The target is a PqqD family chaperone of lasso peptide biosynthesis, from Actinomycetes.

Target sequence: MKQNDQTGATRFSRASTEYGDVVLDEKKGKYWHLNETATLVLTIFQQGGNHESAVSKLVAEYNVDAATAQVDVTVLYDQLQKVGLI

Starting nanobody, numbered sequentially along the chain: QVQLQESGGGLVQAGGSLRLSCAASGSGLSIKAAGWYRQAPGKQRELVAHSFSSGGTLYADSVKGRFTISRDNAKNTVYLQMNSLKPEDTAVYYCNAYITVGDDPAKDYWGQGTQVTVSS

A model of the two together, with the target as the first chain:
């Protein structure tokens, strides 16, 4: 299962702020604002990571149990796909 | 058994504010992830904002800095604070939430929508 295909990664511009990233899809001309937590998950998927790696990182970095992190990663992955960031 | 109900929509002048609420009703539920979408006439439904239990958030650029998603887990309610409203924000706003009931896996639910109309 390929959840980490980054063939379009050069279309994305990223600017960091103190509250997270602004990500531009240069093909669609749309901007999205992600906080640090959402950016962590986005970065893992854009670098070829999988759901398990994202869950482990959330559990390690934030005060969240594995079951909750699993739901968050699943839903966030779906949202990032729908908006075209992954 | 689980139902989502949006409220707080209405008619407001440009520059005004509204606070949308999305209350989940049912026994033994827990909201895990939730978001707000909107659909203007003749347009596709679009994501406005989404929040996650781990603290992740995502906002469309068109609303960042003006809208804030938040939640009150004790009330099983998700909010969208909408400031500096523009006529372009006119749409039906829908709540979407991923909810667990007891030990069951999370499922997604949608509200019926609430109309927001911003006059110039």
């Amino acid at each position: 299962m390929k959840q980490n295909d980054q063939t379009g990664a050069t279309r994305f511009s990223r600017a960091s702020t103190e509250y997270g990233d602004v990500v531009l899809d240069e093909k669609k001309g749309k901007y999205w604002h992600l906080n640090e937590t959402a950016t962590l998950v986005l970065t893992i998927f854009q670098q070829g990571g999988n759901h398990e790696s994202a869950v482990s990182k959330l559990v390690a970095e934030y005060n969240v149990d594995a079951a909750t992190a699993q739901v968050d990663v699943t839903v966030l992955y779906d949202q990032l796909q729908k908006v075209g960031l992954i | 058994q689980v139902q989502l109900q949006e409220s707080g929509g209405g008619l407001v002048q440009a520059g005004g504010s509204l606070r949308l609420s999305c209350a989940a009703s049912g026994s033994g539920l827990s909201i895990k992830a939730a978001g707000w979408y909107r659909q203007a006439p003749g347009k596709q439904r679009e994501l406005v904002a989404h929040s996650f239990s781990s603290g992740g958030t995502l906002y469309a650029d068109s609303v960042k800095g003006r809208f804030t998603i938040s939640r009150d887990n004790a009330k099983n309610t998700v909010y969208l604070q909408m400031n500096s409203l523009k006529p372009e924000d006119t749409a039906v706003y829908y709540c979407n939430a991923y909810i667990t009931v007891g030990d069951d896996p999370a499922k997604d639910y949608w509200g019926q929508g609430t109309q927001v109309t911003v006059s110039s």

All structures here are computer models, and every binding outcome is a prediction drawn from them rather than a measurement.

## Trial 1: G55R, T57I

G55R and T57I, in the binder's CDR2, rank worse than the starting design, which remains the incumbent. Both positions keep their backbone hydrogen bonds to N35, in a target loop. Isoleucine, however, lacks the hydroxyl that gives T57 a further bond to N35, a plausible cost, though the arginine may also contribute.

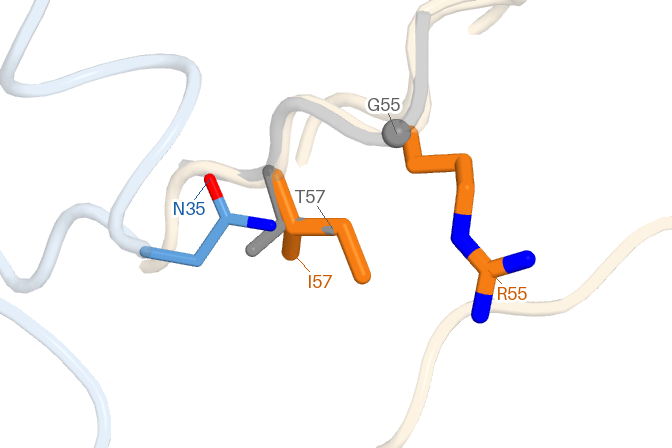
T57I and G55R beside target N35, with old side chains gray, new ones orange and target residues blue. These views use one predicted model apiece and draw its polar contacts as dashes; the discussion ignores those that don't recur across predictions.

## Trial 2: A33N, S53K, T57S

Combining A33N in CDR1 with S53K and T57S in CDR2 is strongly disfavored by the calculation. In the incumbent, A33 touches the target's helical V75, the S53 backbone bonds to target D72, and T57 holds N35. The variant cannot be placed reliably, so no single substitution can be blamed.

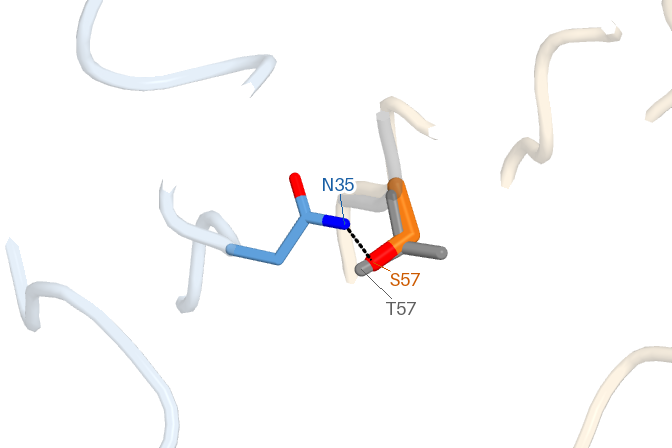
T57S next to target N35.

## Trial 3: F52Y, T57K, L58P

With F52Y, T57K and L58P in CDR2, the modelled interaction gets much weaker. F52 normally lies against target D72, V75 and L76, and L58 against the target's strand residues W32 and L34. No dependable complex emerges, but proline could distort the binder backbone where it pairs with the target.

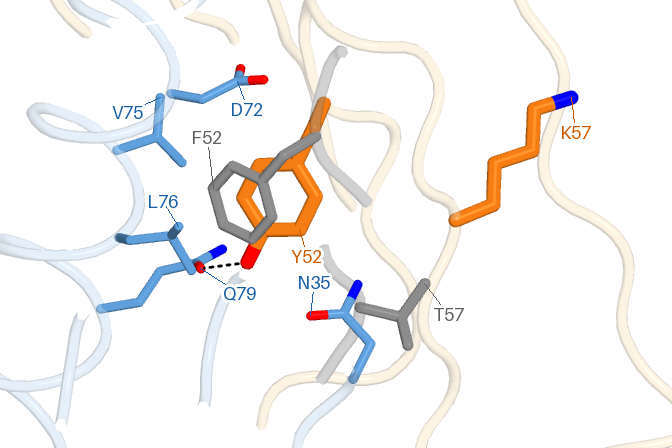
F52Y and T57K among target N35, D72, V75, L76 and Q79.

## Trial 4: S53G, G56N

The CDR2 pair S53G and G56N ranks far worse, leaving the binding arrangement uncertain. The incumbent's G56 only grazes target N35, T37 and A38. Asparagine may be too bulky there, or glycine at 53 may loosen the loop that meets D72.

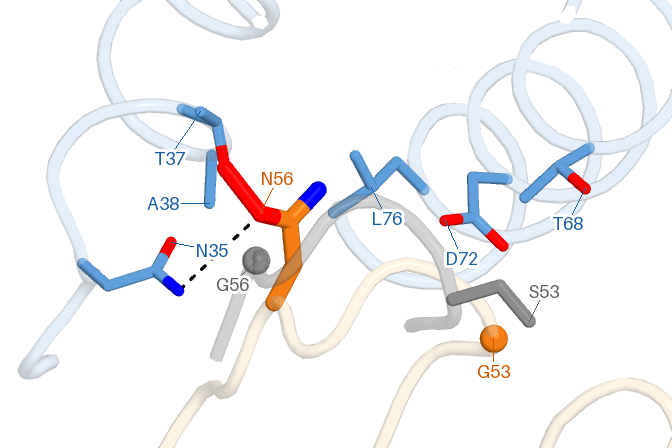
G56N and S53G near target N35, T37, A38 and D72.

## Trial 5: S53R, G56A, L58I

S53R, G56A and L58I, all in CDR2, are predicted to strengthen binding and become the incumbent. R53 keeps the backbone bond to target D72 and also reaches T68. The new methyl of A56 nestles against target T37 and A38, while I58 retains L34 and trades W32 for L76. A snugger fit probably explains the gain, though the credit cannot be divided.

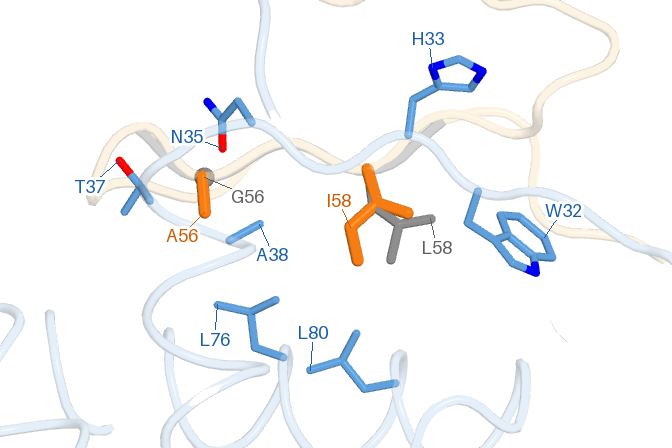
L58I and G56A with target W32, T37, A38 and L76.

## Trial 6: A56N, Y98K

A56N in CDR2 with Y98K in CDR3 is far less likely to bind, by the model, and has no trustworthy placement. Asparagine again appears at 56 in a losing variant, suggesting limited room beside target T37 and A38. Yet lysine also removes the aromatic ring that covers target V75.

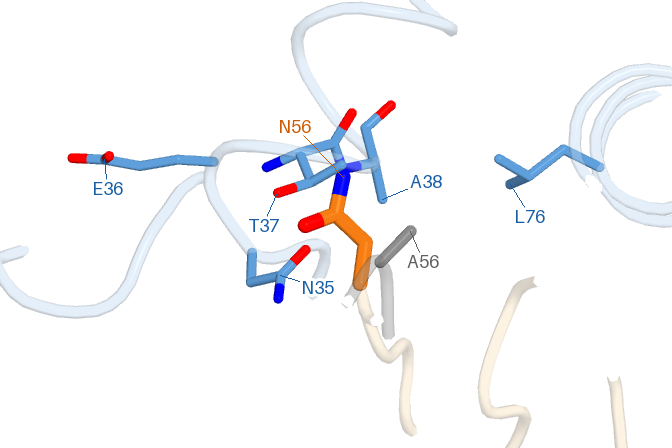
A56N laid onto the incumbent's pose, near target T37 and A38.

## Trial 7: H50T, R53H

H50T and R53H in CDR2 leave the ranking essentially unchanged, so the incumbent stays. T50 keeps contact with target Q79 and adds a hydrogen bond to it. H53 reproduces the arginine's contacts with T68 and D72, suggesting that a full positive charge is unnecessary here.

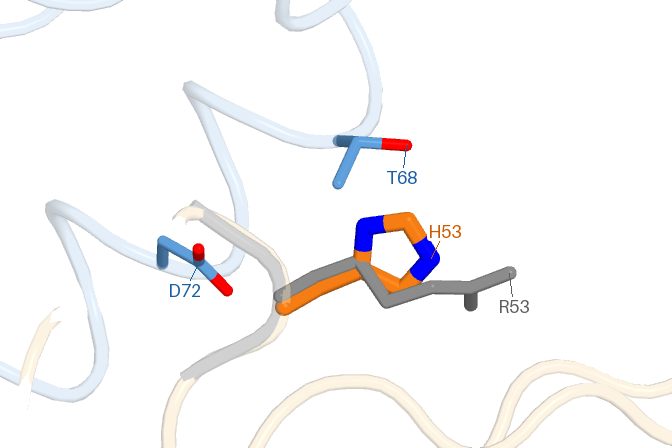
R53H beside target T68 and D72.

## Trial 8: T57N, Y59K

The calculation disfavors T57N with Y59K in CDR2. K59 preserves the backbone pairing with target H33, and N57 the pairing with N35. Although polar, asparagine does not reproduce threonine's side-chain bond to N35, so the hydroxyl's exact placement may matter. Losing the tyrosine could also contribute.

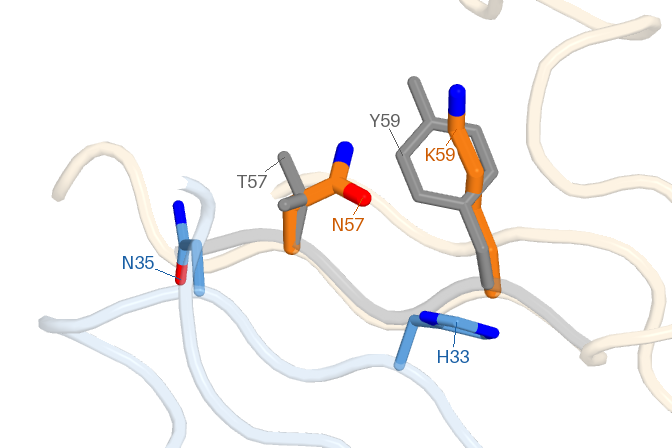
T57N and Y59K alongside target H33 and N35.

## Trial 9: A106L, D108E

A106L and D108E in CDR3 rank better and are carried forward. Leucine offers a larger nonpolar surface to the same target residue, V71. D108 has no lasting target contact, whereas the longer glutamate forms a salt bridge with target K82, despite approaching the like-charged D78. Either substitution could drive the gain. Elsewhere, binder Y37, S54 and A56 gain packing against target Q79, V64 and L76, respectively.

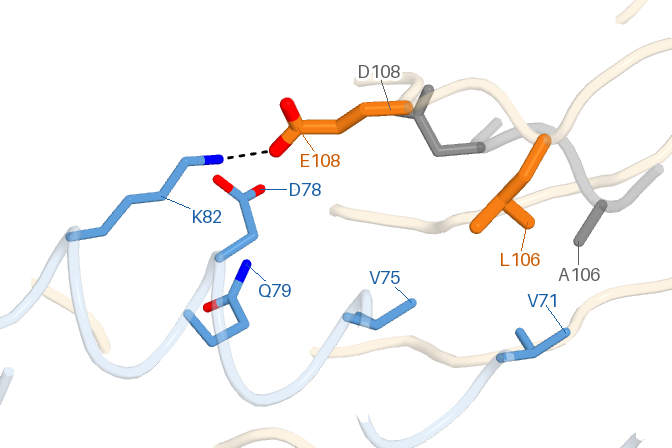
D108E and A106L with target V71, D78 and K82.

## Trial 10: A33L, Y98W

A33L in CDR1 and Y98W in CDR3 are predicted to weaken binding greatly. Both original residues touch target V75, and Y98 also hydrogen-bonds to D78 and Q79. The model finds no settled complex, but enlarging both side chains may crowd the helix, and tryptophan lacks tyrosine's hydroxyl.

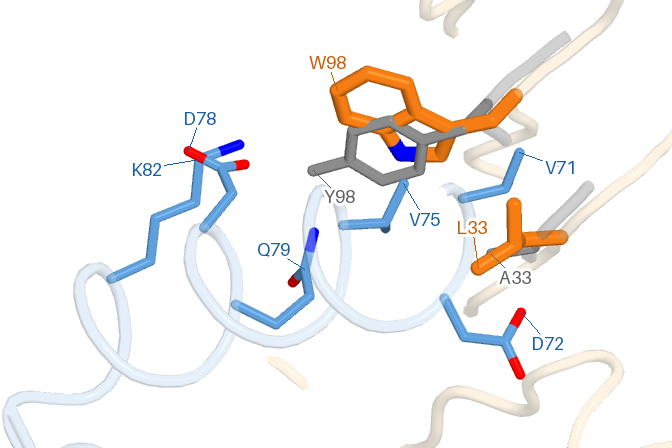
Y98W and A33L around target V75, D78 and Q79.

## Trial 11: G55Y, I58V, Y59G

Together, the CDR2 substitutions G55Y, I58V and Y59G rank far worse, without a reliable docking. The incumbent's residues meet target N35, L34 and H33, respectively. Valine offers less surface to L34, while removing one glycine and introducing another may upset the backbone shape.

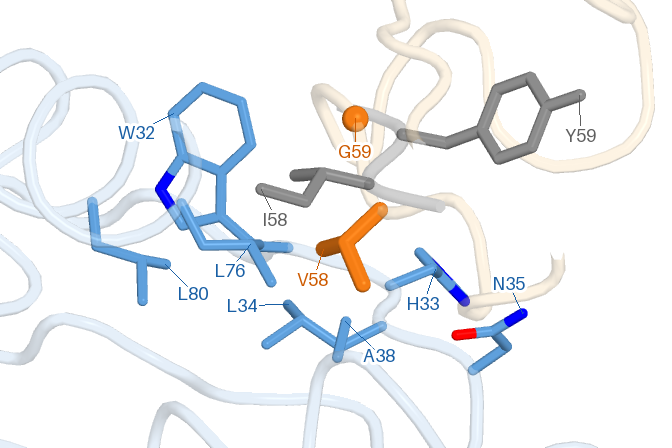
I58V and Y59G laid onto the incumbent's pose, near target H33 and L34.

## Trial 12: T57I, I58L, Y59L

The modelled interaction becomes much weaker with T57I, I58L and Y59L in CDR2. Backbone pairing with target H33 and N35 survives, and L58 regains W32. The side-chain bond from 57 to N35 disappears again, but the contacts alone do not explain so large a drop.

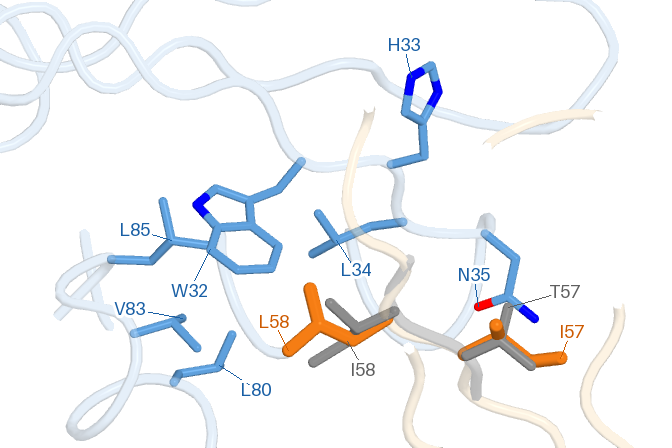
I58L and T57I against target W32, L34 and N35.

## Trial 13: S54A, T57I, E108D

S54A and T57I in CDR2, with E108D in CDR3, make binding less likely, by the model. A54 still touches target V64 but loses serine's side-chain bond to D72. I57 gives up the corresponding bond to N35, and the shorter D108 no longer reaches K82. Binder Y37 and N96 also lose interactions with target Q79. These polar losses probably outweigh a regained contact between R53 and target T68.

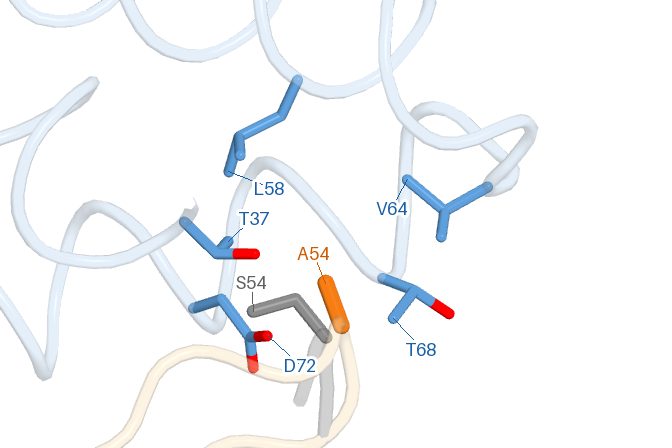
S54A near target V64 and D72.

## Trial 14: R53S, A56G, V101I

Reverting CDR2 with R53S and A56G, alongside V101I in CDR3, ranks about level, and the incumbent is retained. S53 keeps the backbone bond to target D72. G56 exchanges alanine's packing for a backbone bond to target T37, and position 101 makes no lasting contact either way. Neither R53 nor A56 therefore seems essential.

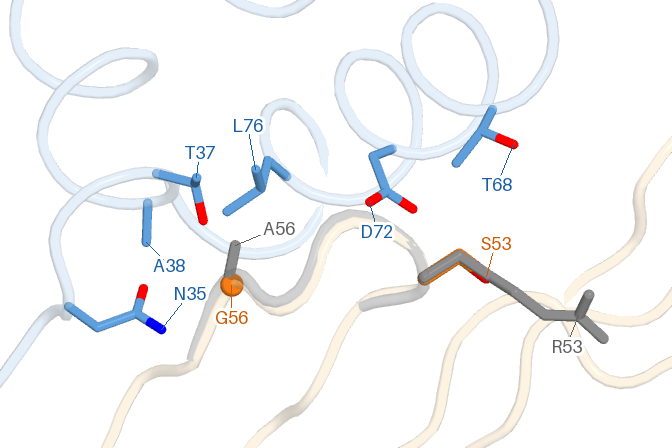
A56G and R53S near target T37, A38 and D72.

## Trial 15: H50T, F52E

H50T with F52E in CDR2 is predicted to weaken binding. T50 still touches target Q79. E52 stays against V75 and L76 and bonds to Q79, but brings a negative charge close to target D72, while binder Y37 and N96 lose their bonds to Q79. Since H50T was tolerated alongside R53H, glutamate is the likelier cause.

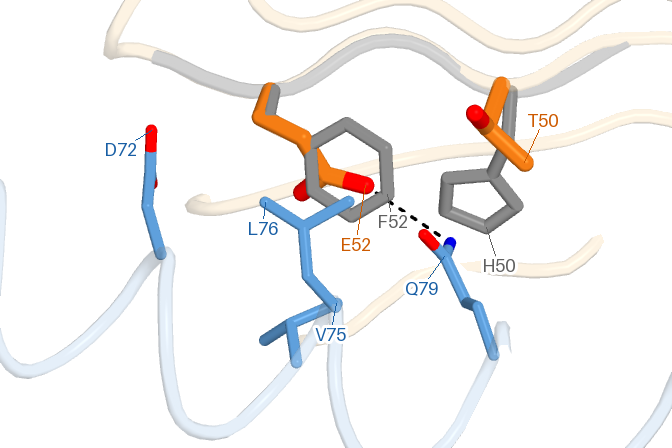
F52E and H50T facing target D72, V75, L76 and Q79.

## Trial 16: G28D, F52T

G28D in CDR1 and F52T in CDR2 are favored by the calculation and join the incumbent. Threonine gives up phenylalanine's contact with target Q79 but keeps V75 and L76 and hydrogen-bonds to D72, suiting a site that is part nonpolar, part acidic. Binder R53 and I58 also gain contacts with target T68 and L80. Position 28 has no lasting contact, so F52T is the likelier contributor, although it is not tested alone.

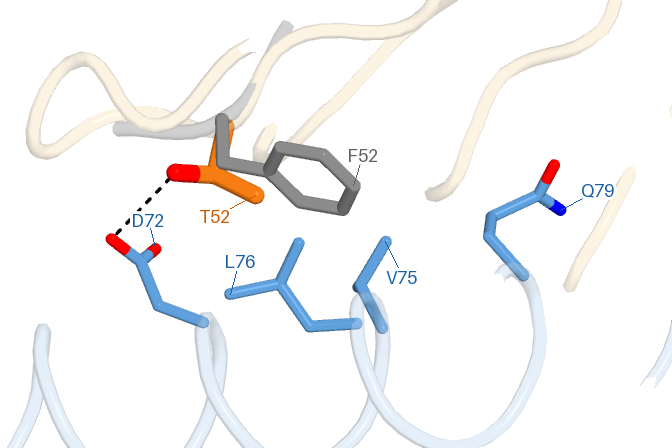
F52T with target D72, V75, L76 and Q79.

## Trial 17: S54N, E108R

S54N in CDR2 with E108R in CDR3 ranks far worse, and no convincing complex forms. Asparagine replaces the hydroxyl bonded to target D72, while arginine reverses the charge paired with target K82. Either could be disruptive.

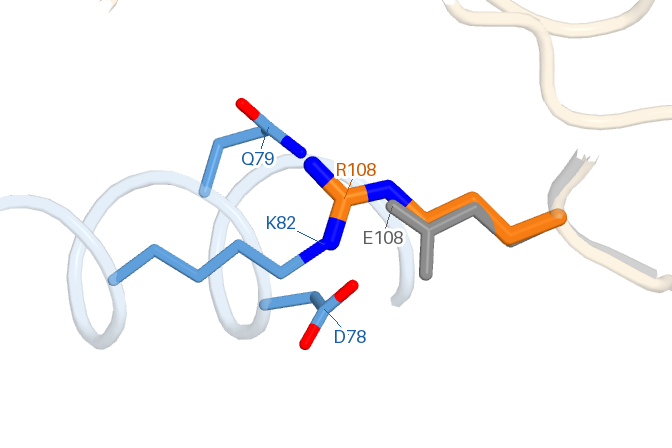
E108R laid onto the incumbent's pose, near target D78 and K82.

## The resulting design

The best design, from trial 16, carries G28D, F52T, S53R, G56A, L58I, A106L and D108E. It ranks far better than the start, and its interface is predicted with confidence.

Final sequence: QVQLQESGGGLVQAGGSLRLSCAASGSDLSIKAAGWYRQAPGKQRELVAHSTRSGATIYADSVKGRFTISRDNAKNTVYLQMNSLKPEDTAVYYCNAYITVGDDPLKEYWGQGTQVTVSS

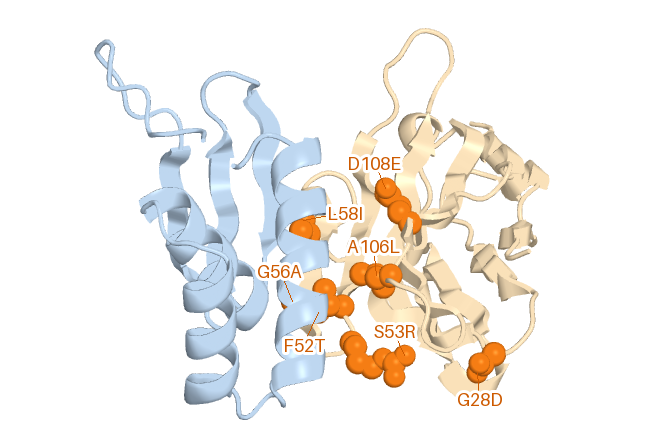
The final complex, with the target pale blue, the binder pale orange and changed side chains as orange spheres.

## What this target wants

The predictions favor a binder that grips both a strand and a helix. Along the target's Y31 to N35, binder T57, Y59 and D61 pair backbone to backbone. Framework L47 and A60 cover target W32, and E46 pairs with target K30, though these positions go untested. Threonine is preferred at 57, where every replacement loses, albeit always alongside other substitutions. Position 58 suits isoleucine or leucine against target L34, and 56 suits alanine or glycine.

On the helix, the models favor small hydroxyl side chains, binder T52 and S54, for target D72. Binder A33 and Y98 cover V75, with Y98 and Y37 bonding to Q79. Leucine at 106 meets target V71, and glutamate at 108 reaches K82. Position 53 is more permissive, accepting serine, arginine or histidine.

The predictions argue against an acid at 52, asparagine at 56, loss of the hydroxyls at 54 and 57, added bulk at 33 and 98, and a shortened or positive side chain at 108. Proline or glycine within the paired strand is also suspect. Each warning rests on combined substitutions, so it is a guide rather than a rule.